# Mutating an antibody Fv against RsfS

The target is the ribosomal silencing factor RsfS from Borreliaceae: MEGMLKVNDINDLCKIISDFNGIDVIGINVSDICNWTDFFIIATFVSFKQMEALYIDKIIKFFKEKKINLNAEGKGLVYDWTVVSGANLVIHLMSEKSREYYELEKIWSKGTIIYP

The starting Fv, with VH and VL each numbered sequentially: VH: EVQLLESGGGLVQPGGSLRLSCAASGFTLSNYEMSWVRQAPGKGLEWVSSIIHGKDKTYYADSVKGRFTISRDNSKNTLYLQMNSLRAEDTAVYYCARRENPIFFFLNDRPVWGQGTTVTVSS VL: QAVLTQPASLSASPGASASLTCTLRSGYDVGEVIIYWYQQKPGSPPQYLLRYFSDSDKQQGSGVPSRFSGSKDASANAGILLISGLQSEDEADYYCMIDELPDMVFGGGTKLTVL

Backbone model:
Amino acid sequence: MEGMLKVNDINDLCKIISDFNGIDVIGINVSDICNWTDFFIIATFVSFKQMEALYIDKIIKFFKEKKINLNAEGKGLVYDWTVVSGANLVIHLMSEKSREYYELEKIWSKGTIIYP
Amino acid sequence: EVQLLESGGGLVQPGGSLRLSCAASGFTLSNYEMSWVRQAPGKGLEWVSSIIHGKDKTYYADSVKGRFTISRDNSKNTLYLQMNSLRAEDTAVYYCARRENPIFFFLNDRPVWGQGTTVTVSS
Amino acid sequence: QAVLTQPASLSASPGASASLTCTLRSGYDVGEVIIYWYQQKPGSPPQYLLRYFSDSDKQQGSGVPSRFSGSKDASANAGILLISGLQSEDEADYYCMIDELPDMVFGGGTKLTVL
């Protein structure tokens, strides 16, 4: 595969995030309804330091092991929302407040939940 | 080119009603969080209302809650603000604003504001 | 009591630098907010200038000159808009904004005079 992630890769990363104290971690396959990515991961964190450590210690390492370059990383609309993209995956790391406000999983409700 | 064009402002008596419109072009309005922000003469900017992308979940400033209703018509790519029970303190220029899209973070989206439409509430 | 406090006015000479502050009320941490900045000239709508969270997480508005930049002063609990190489067209009102979901919260604005 040309640096594209598969369902098993998404499940593996969701488990890594959950083991690193991610809350309500979901993986969504949107390949049938979205033309610019195949997968979303959405997870809730209570601590910014944990969210940053997860990114540095786990997510960057995961992409490196899959030989995938990061497309971008940064804040969404608010400070407690971090977005990371690489290959055919977009990861949303959010506080409980920002997750409840934006309800990103409802935007993609026609997608297929593949994790948990 | 992304554009927002407000209309529907005017002179109205206290207790009256107006409906503001914001025609969007160059993007699909329902993919973005949209807001109304107002500016009273000689004053600063005040957030009025927002509607969240996807579902029609709406939020209002306390000063307008129960009197104003934000909505959109996706077939016309148009945002609305229904203003009822108008008061003198509602006199302002009303701006339509688009937030950057959190889903399309990497598409170099920027906040966009319209030209504004003036509402005057006066006897 | 106001969430964001900006000085009402500021004056600076052409070619100099202006440092516009946006101070957060006690109970807020400037390190935990994204600060948005808007410019408004008389008779015109506000124009998005930039947003700043950190040096590695910031965004310049489309067509906004690099002489406009954002920063934060943690000891003052404030966001800062720096305008270097001041030009006469920089004379305007400047607003800061933060998200206090669901609210967009604006500062009172600073009128910058270039003389």

All structures here are models, and every effect on binding is an estimate that no experiment has tested.

1. Problem: What happens when the starting design takes VH Phe104 to Arg, VH Phe105 to Tyr and VL Asp99 to Trp? Solution: It comes out far behind in the prediction. The two phenylalanines originally cover target Trp36, Gly74 and Lys75, while the aspartate meets target Val78. The variant cannot be placed reliably, so contacts cannot show which mutation matters.

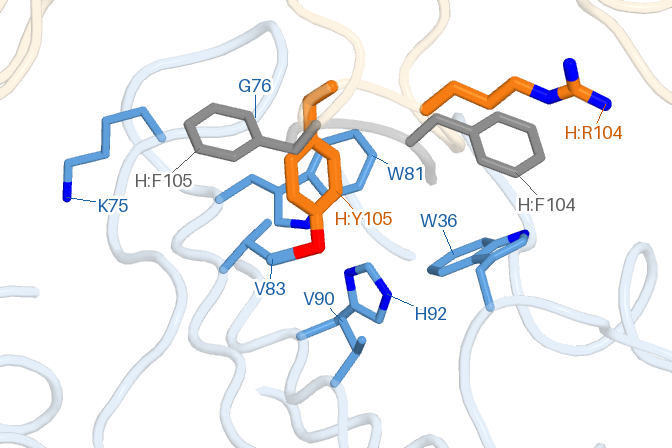
VH Phe104 to Arg and Phe105 to Tyr near target Trp36 and Lys75, with old side chains gray, new ones orange and target residues blue. Here and below, any dashes link polar atoms that lie close in one sampled model; the text follows the consensus of the predictions, so the two can differ.

2. Problem: How do VH Ile52 to Val, VH His53 to Gln and VL Val33 to Ile fare? Solution: The variant is inferior to the start by the score. Valine keeps target Tyr101, but glutamine reaches only target Ile107, where histidine also touches Tyr102 and Leu104. VL position 33 grazes target Tyr79 either way. Packing on target Glu103 and Tyr102 also thins elsewhere, so the cost may be cumulative.

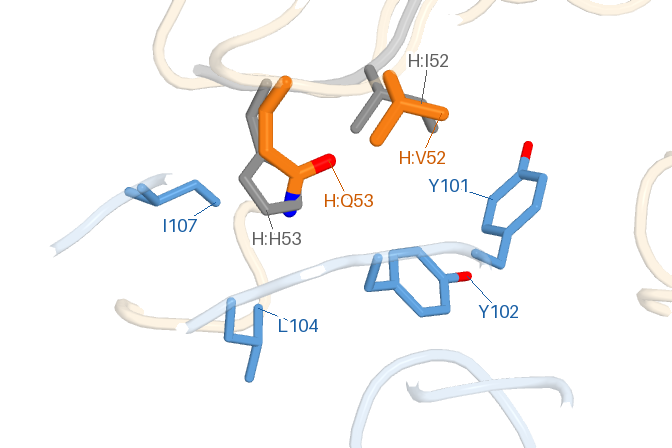
VH Ile52 to Val and His53 to Gln beside target Tyr101, Tyr102 and Ile107.

3. Problem: What follows from VH Phe105 to Met with VL Leu101 to Val? Solution: The pair comes out behind in the prediction. It removes a ring from target Gly74 and Lys75 and shortens a leucine spanning target Val78, Tyr101 and Tyr102. Lost reach is a possible cause, but there is no dependable model to check.

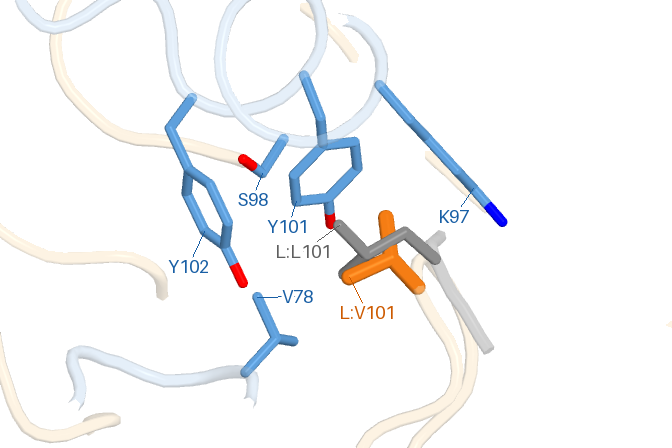
VL Leu101 to Val among target Val78, Tyr101 and Tyr102.

4. Problem: What about VH Lys57 to Arg, VL Leu101 to Gly and VL Pro102 to Leu? Solution: By the score, this is far inferior. The original lysine forms a salt bridge with target Glu103, and both original VL residues lie against target Tyr101. Arginine keeps the charge, while the other mutations may loosen their loop. The new arrangement is too uncertain to confirm this.

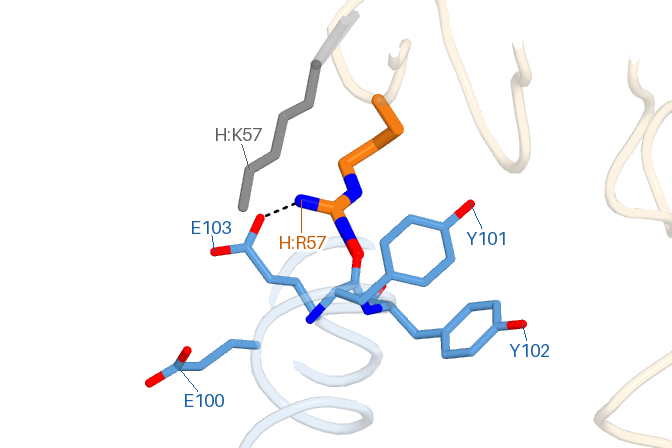
VH Lys57 to Arg near target Glu100 and Glu103.

5. Problem: How does the design respond to VH Ile103 to Leu and VL Arg51 to Leu? Solution: It falls behind in the prediction. Isoleucine touches target Trp36, Ile107 and Trp108, whereas its differently branched replacement keeps only Ile107. VL position 51 trades hydrogen bonds to the backbone of target Lys75 and Gly76 for contact with Leu77. New interactions elsewhere apparently fail to compensate.

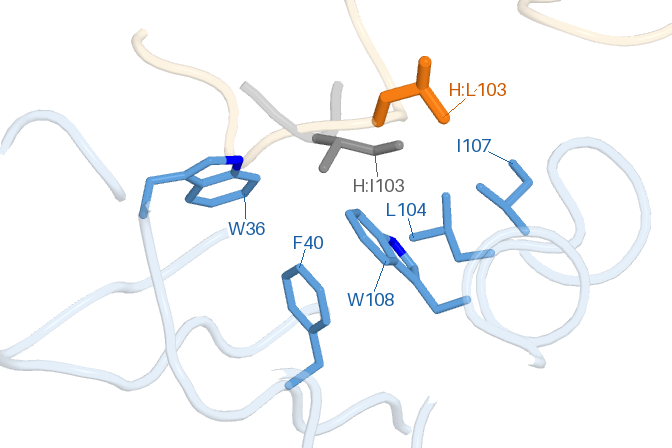
VH Ile103 to Leu beside target Trp36, Ile107 and Trp108.

6. Problem: Where do VH Glu33 to Val and VL Pro102 to Trp leave the design? Solution: Far behind in the prediction. Both original residues contact target Tyr101, with the glutamate supplying a hydrogen bond. Valine's side chain cannot make that bond and tryptophan may crowd the site, though no trustworthy placement emerges.

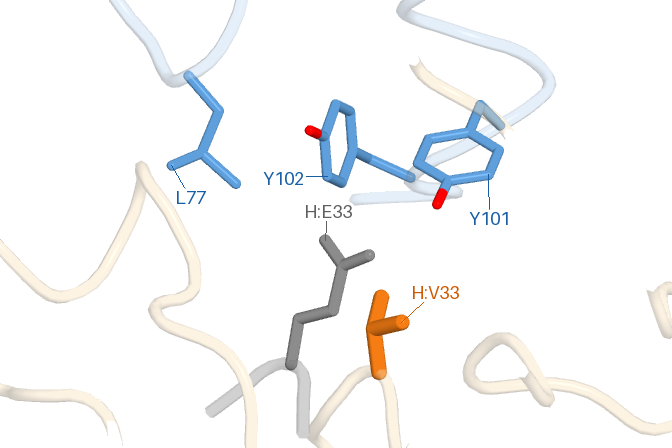
VH Glu33 to Val near target Leu77, Tyr101 and Tyr102.

7. Problem: What is the effect of VH Tyr59 to Asn and VH Arg99 to Met? Solution: The result is inferior by the score. Asparagine replaces ring packing on target Tyr101 with a hydrogen bond, and methionine gives up arginine's contact with target Leu77. The Fv shifts, and VH Lys57 loses its salt bridge. The new hydrogen bonding seems insufficient to repay these losses.

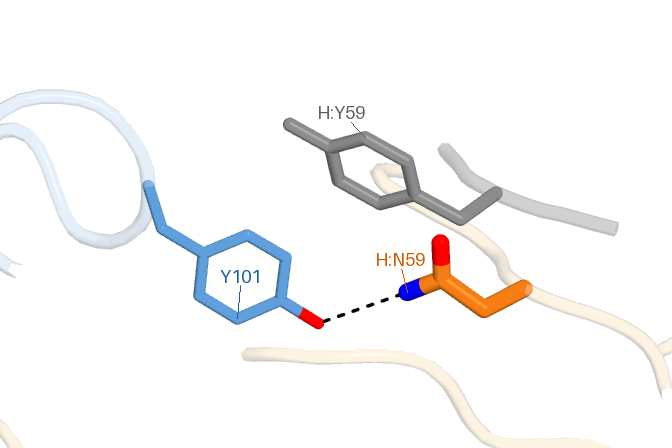
VH Tyr59 to Asn beside target Tyr101.

8. Problem: How do VH Phe104 to Tyr, VH Phe105 to Tyr and VL Glu32 to Gly compare? Solution: They come out behind in the prediction, leaving the start as the current lead. VH Tyr104 retains target Trp36, and VH Tyr105 rests on target Glu73 and Lys75. Glycine, lacking a side chain, gives up most of the contact with target Tyr79, a plausible cost.

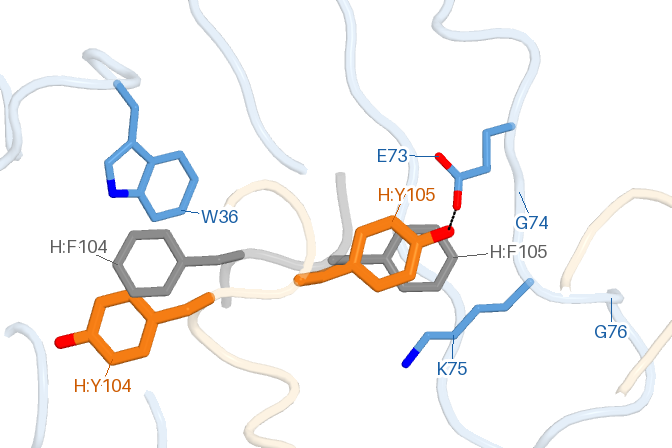
VH Phe104 and Phe105, each to Tyr, near target Trp36, Glu73 and Lys75.

9. Problem: What happens with VH Ile52 to Val, VH Lys55 to Thr and VH Phe105 to Tyr? Solution: This variant comes out ahead in the prediction and becomes the current lead. Valine touches target Tyr102 as well as Tyr101. Threonine brushes target Tyr102, Glu103 and Lys106, where lysine has no stable contact. Tyrosine moves from target Gly74 and Lys75 to Ala72. Smaller side chains may seat CDR-H2 more snugly, but the step isolates no single mutation.

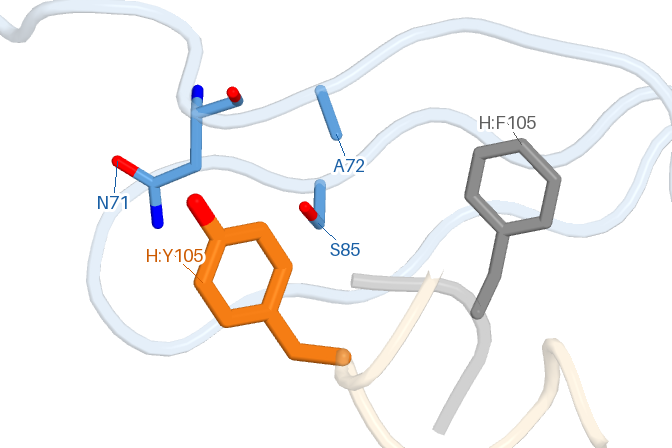
VH Phe105 to Tyr near target Ala72 and Ser85, with the old binder laid onto the new pose.

10. Problem: How does this lead take VL Arg51 to Glu and VL Leu101 to Met? Solution: The pair is inferior by the score. Methionine adds packing on target Asp80 and Lys97 but leaves Val78. Glutamate loses arginine's bonds to the target backbone and sits near target Glu73, where like charges probably repel. The Fv shifts, and CDR-H3 loses packing on target Leu77.

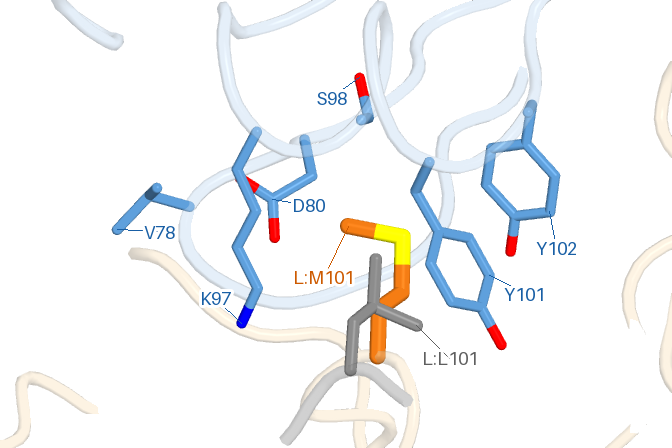
VL Leu101 to Met among target Val78, Asp80, Lys97 and Tyr101.

11. Problem: What comes of VH Glu33 to Leu and VH Tyr105 to Ser? Solution: The prediction puts them far behind. Leucine still touches target Tyr101 but cannot supply the hydrogen bond, and little serine loses the ring's contact with target Ala72. Either loss could matter, despite some new contacts elsewhere.

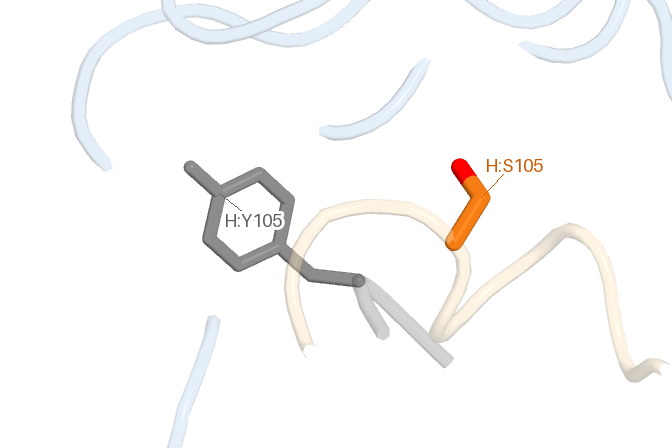
VH Tyr105 to Ser, with the old binder laid onto the new pose and no target residue close enough to draw.

12. Problem: What if VL Asp99 and VL Leu101 both go to Tyr? Solution: The design is far inferior by the score. Both original side chains sit against target Val78, where two large rings may not fit. Without a credible modeled complex, crowding remains a guess.

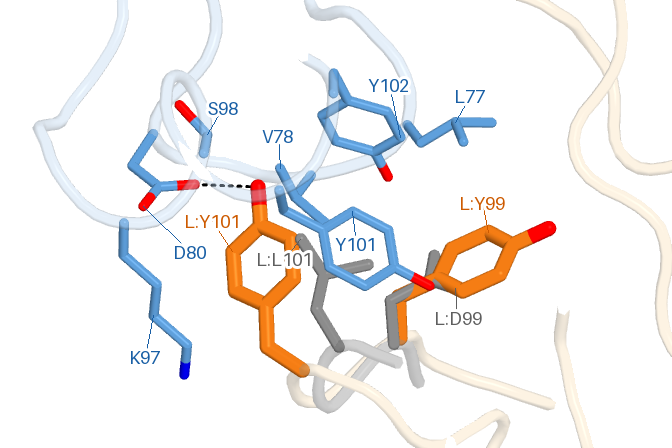
VL Asp99 and Leu101, each to Tyr, around target Val78 and Tyr101.

13. Problem: How do VH Phe104 to His, VH Asp109 to Val and VL Ile34 to Ser fare? Solution: They come out behind in the prediction. Histidine loses target Trp36, and VH position 109 has no lasting contact either way. Isoleucine covers target Lys75, Val78 and Tyr79, but serine only skims that stretch. The Fv moves and VL Arg51 loses its hydrogen bonds, suggesting that nonpolar packing helps hold them in register.

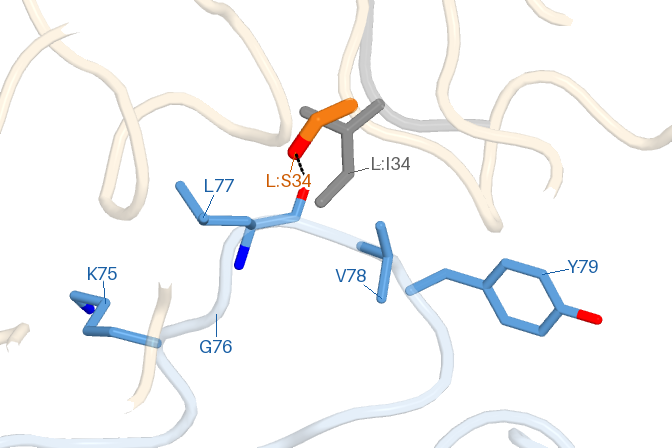
VL Ile34 to Ser beside target Lys75, Val78 and Tyr79.

14. Problem: What do VH Glu100 to Asp, VH Phe104 to Tyr and VH Leu107 to Tyr do? Solution: By the score, the variant is inferior. VH Tyr104 keeps target Trp36, and VH Tyr107 gains a hydrogen bond to the backbone of target Gly76. However, the shorter aspartate and VH Arg99 both lose target Leu77, and VL Arg51 loses its bond to target Lys75. These losses appear to outweigh the gain.

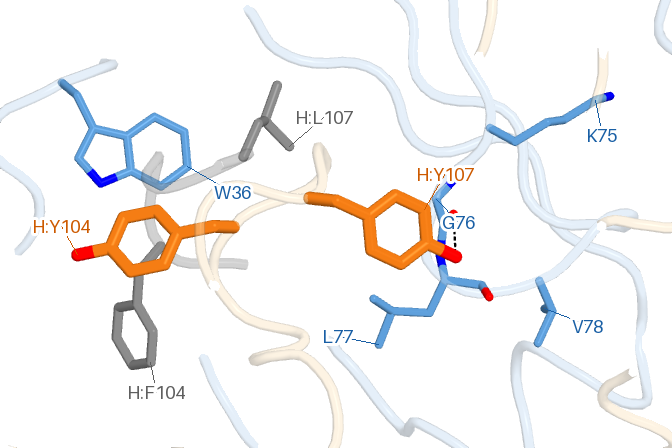
VH Leu107 and Phe104, each to Tyr, near target Gly76 and Trp36, with the old binder laid onto the new pose.

15. Problem: What follows from VH Thr55 to Lys with VL Pro102 to Asp? Solution: This step lands far behind in the prediction. It restores the starting lysine and puts a charge where proline meets target Tyr101. Burying that charge could be costly, but the variant's placement is unresolved and the two effects cannot be separated.

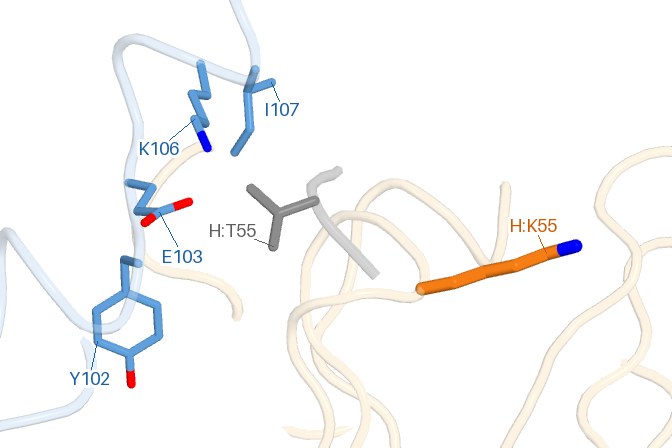
VH Thr55 to Lys near target Glu103 and Lys106, with the variant laid onto the earlier design's pose.

16. Problem: How do VH His53 to Gln and VH Phe104 to Arg compare with the current lead? Solution: The pair is superior by the score, and both are kept. Glutamine holds target Ile107 but drops Tyr102, arginine takes over the packing on target Trp36, and VH Ile103 gains target Phe40. These modest changes do not clearly explain the result. Both mutations appear in earlier losing variants, so their value may depend on the accompanying mutations.

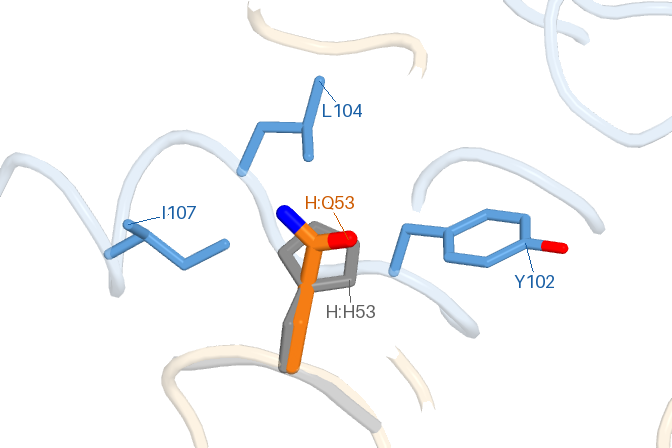
VH His53 to Gln beside target Tyr102, Leu104 and Ile107.

The best design comes out far ahead of the start in the prediction. It leaves VL unchanged and carries VH Ile52 to Val, His53 to Gln, Lys55 to Thr, Phe104 to Arg and Phe105 to Tyr: VH: EVQLLESGGGLVQPGGSLRLSCAASGFTLSNYEMSWVRQAPGKGLEWVSSIVQGTDKTYYADSVKGRFTISRDNSKNTLYLQMNSLRAEDTAVYYCARRENPIRYFLNDRPVWGQGTTVTVSS VL: QAVLTQPASLSASPGASASLTCTLRSGYDVGEVIIYWYQQKPGSPPQYLLRYFSDSDKQQGSGVPSRFSGSKDASANAGILLISGLQSEDEADYYCMIDELPDMVFGGGTKLTVL

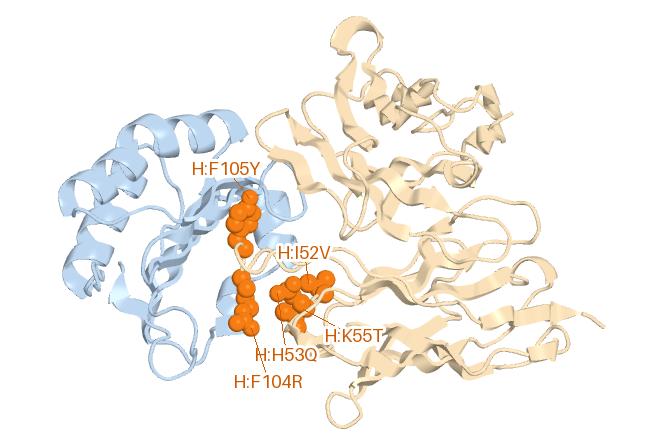
The final complex, with the target pale blue, the binder pale orange and side chains that differ from the start as orange spheres.

The predictions favor a binder that surrounds target Tyr101 with a hydrogen-bonding VH Glu33 and packing from VH Val52, VH Tyr59, VL Leu101 and VL Pro102. Nearby, positive VH Lys57 pairs with target Glu103, beside the small polar VH Thr55. Branched, nonpolar VH Ile103 suits the hydrophobic patch of target Trp36, Phe40, Leu104, Ile107 and Trp108, flanked by VH Gln53 and the long VH Arg104.

Along target Gly74 to Tyr79, the models favor an aromatic VH Tyr105, which ends up back on target Gly74 and Lys75, a hydrophobic VL Ile34, and VL Arg51 donating hydrogen bonds to the backbone. Long side chains at VH Arg99 and VH Glu100 maintain contact with target Leu77.

The predictions disfavor combinations that remove these polar anchors, shrink packing residues to serine or glycine, put large rings into CDR-L3 or bring a negative charge near target Glu73. Every step changes several residues, so each preference at a single position remains an inference.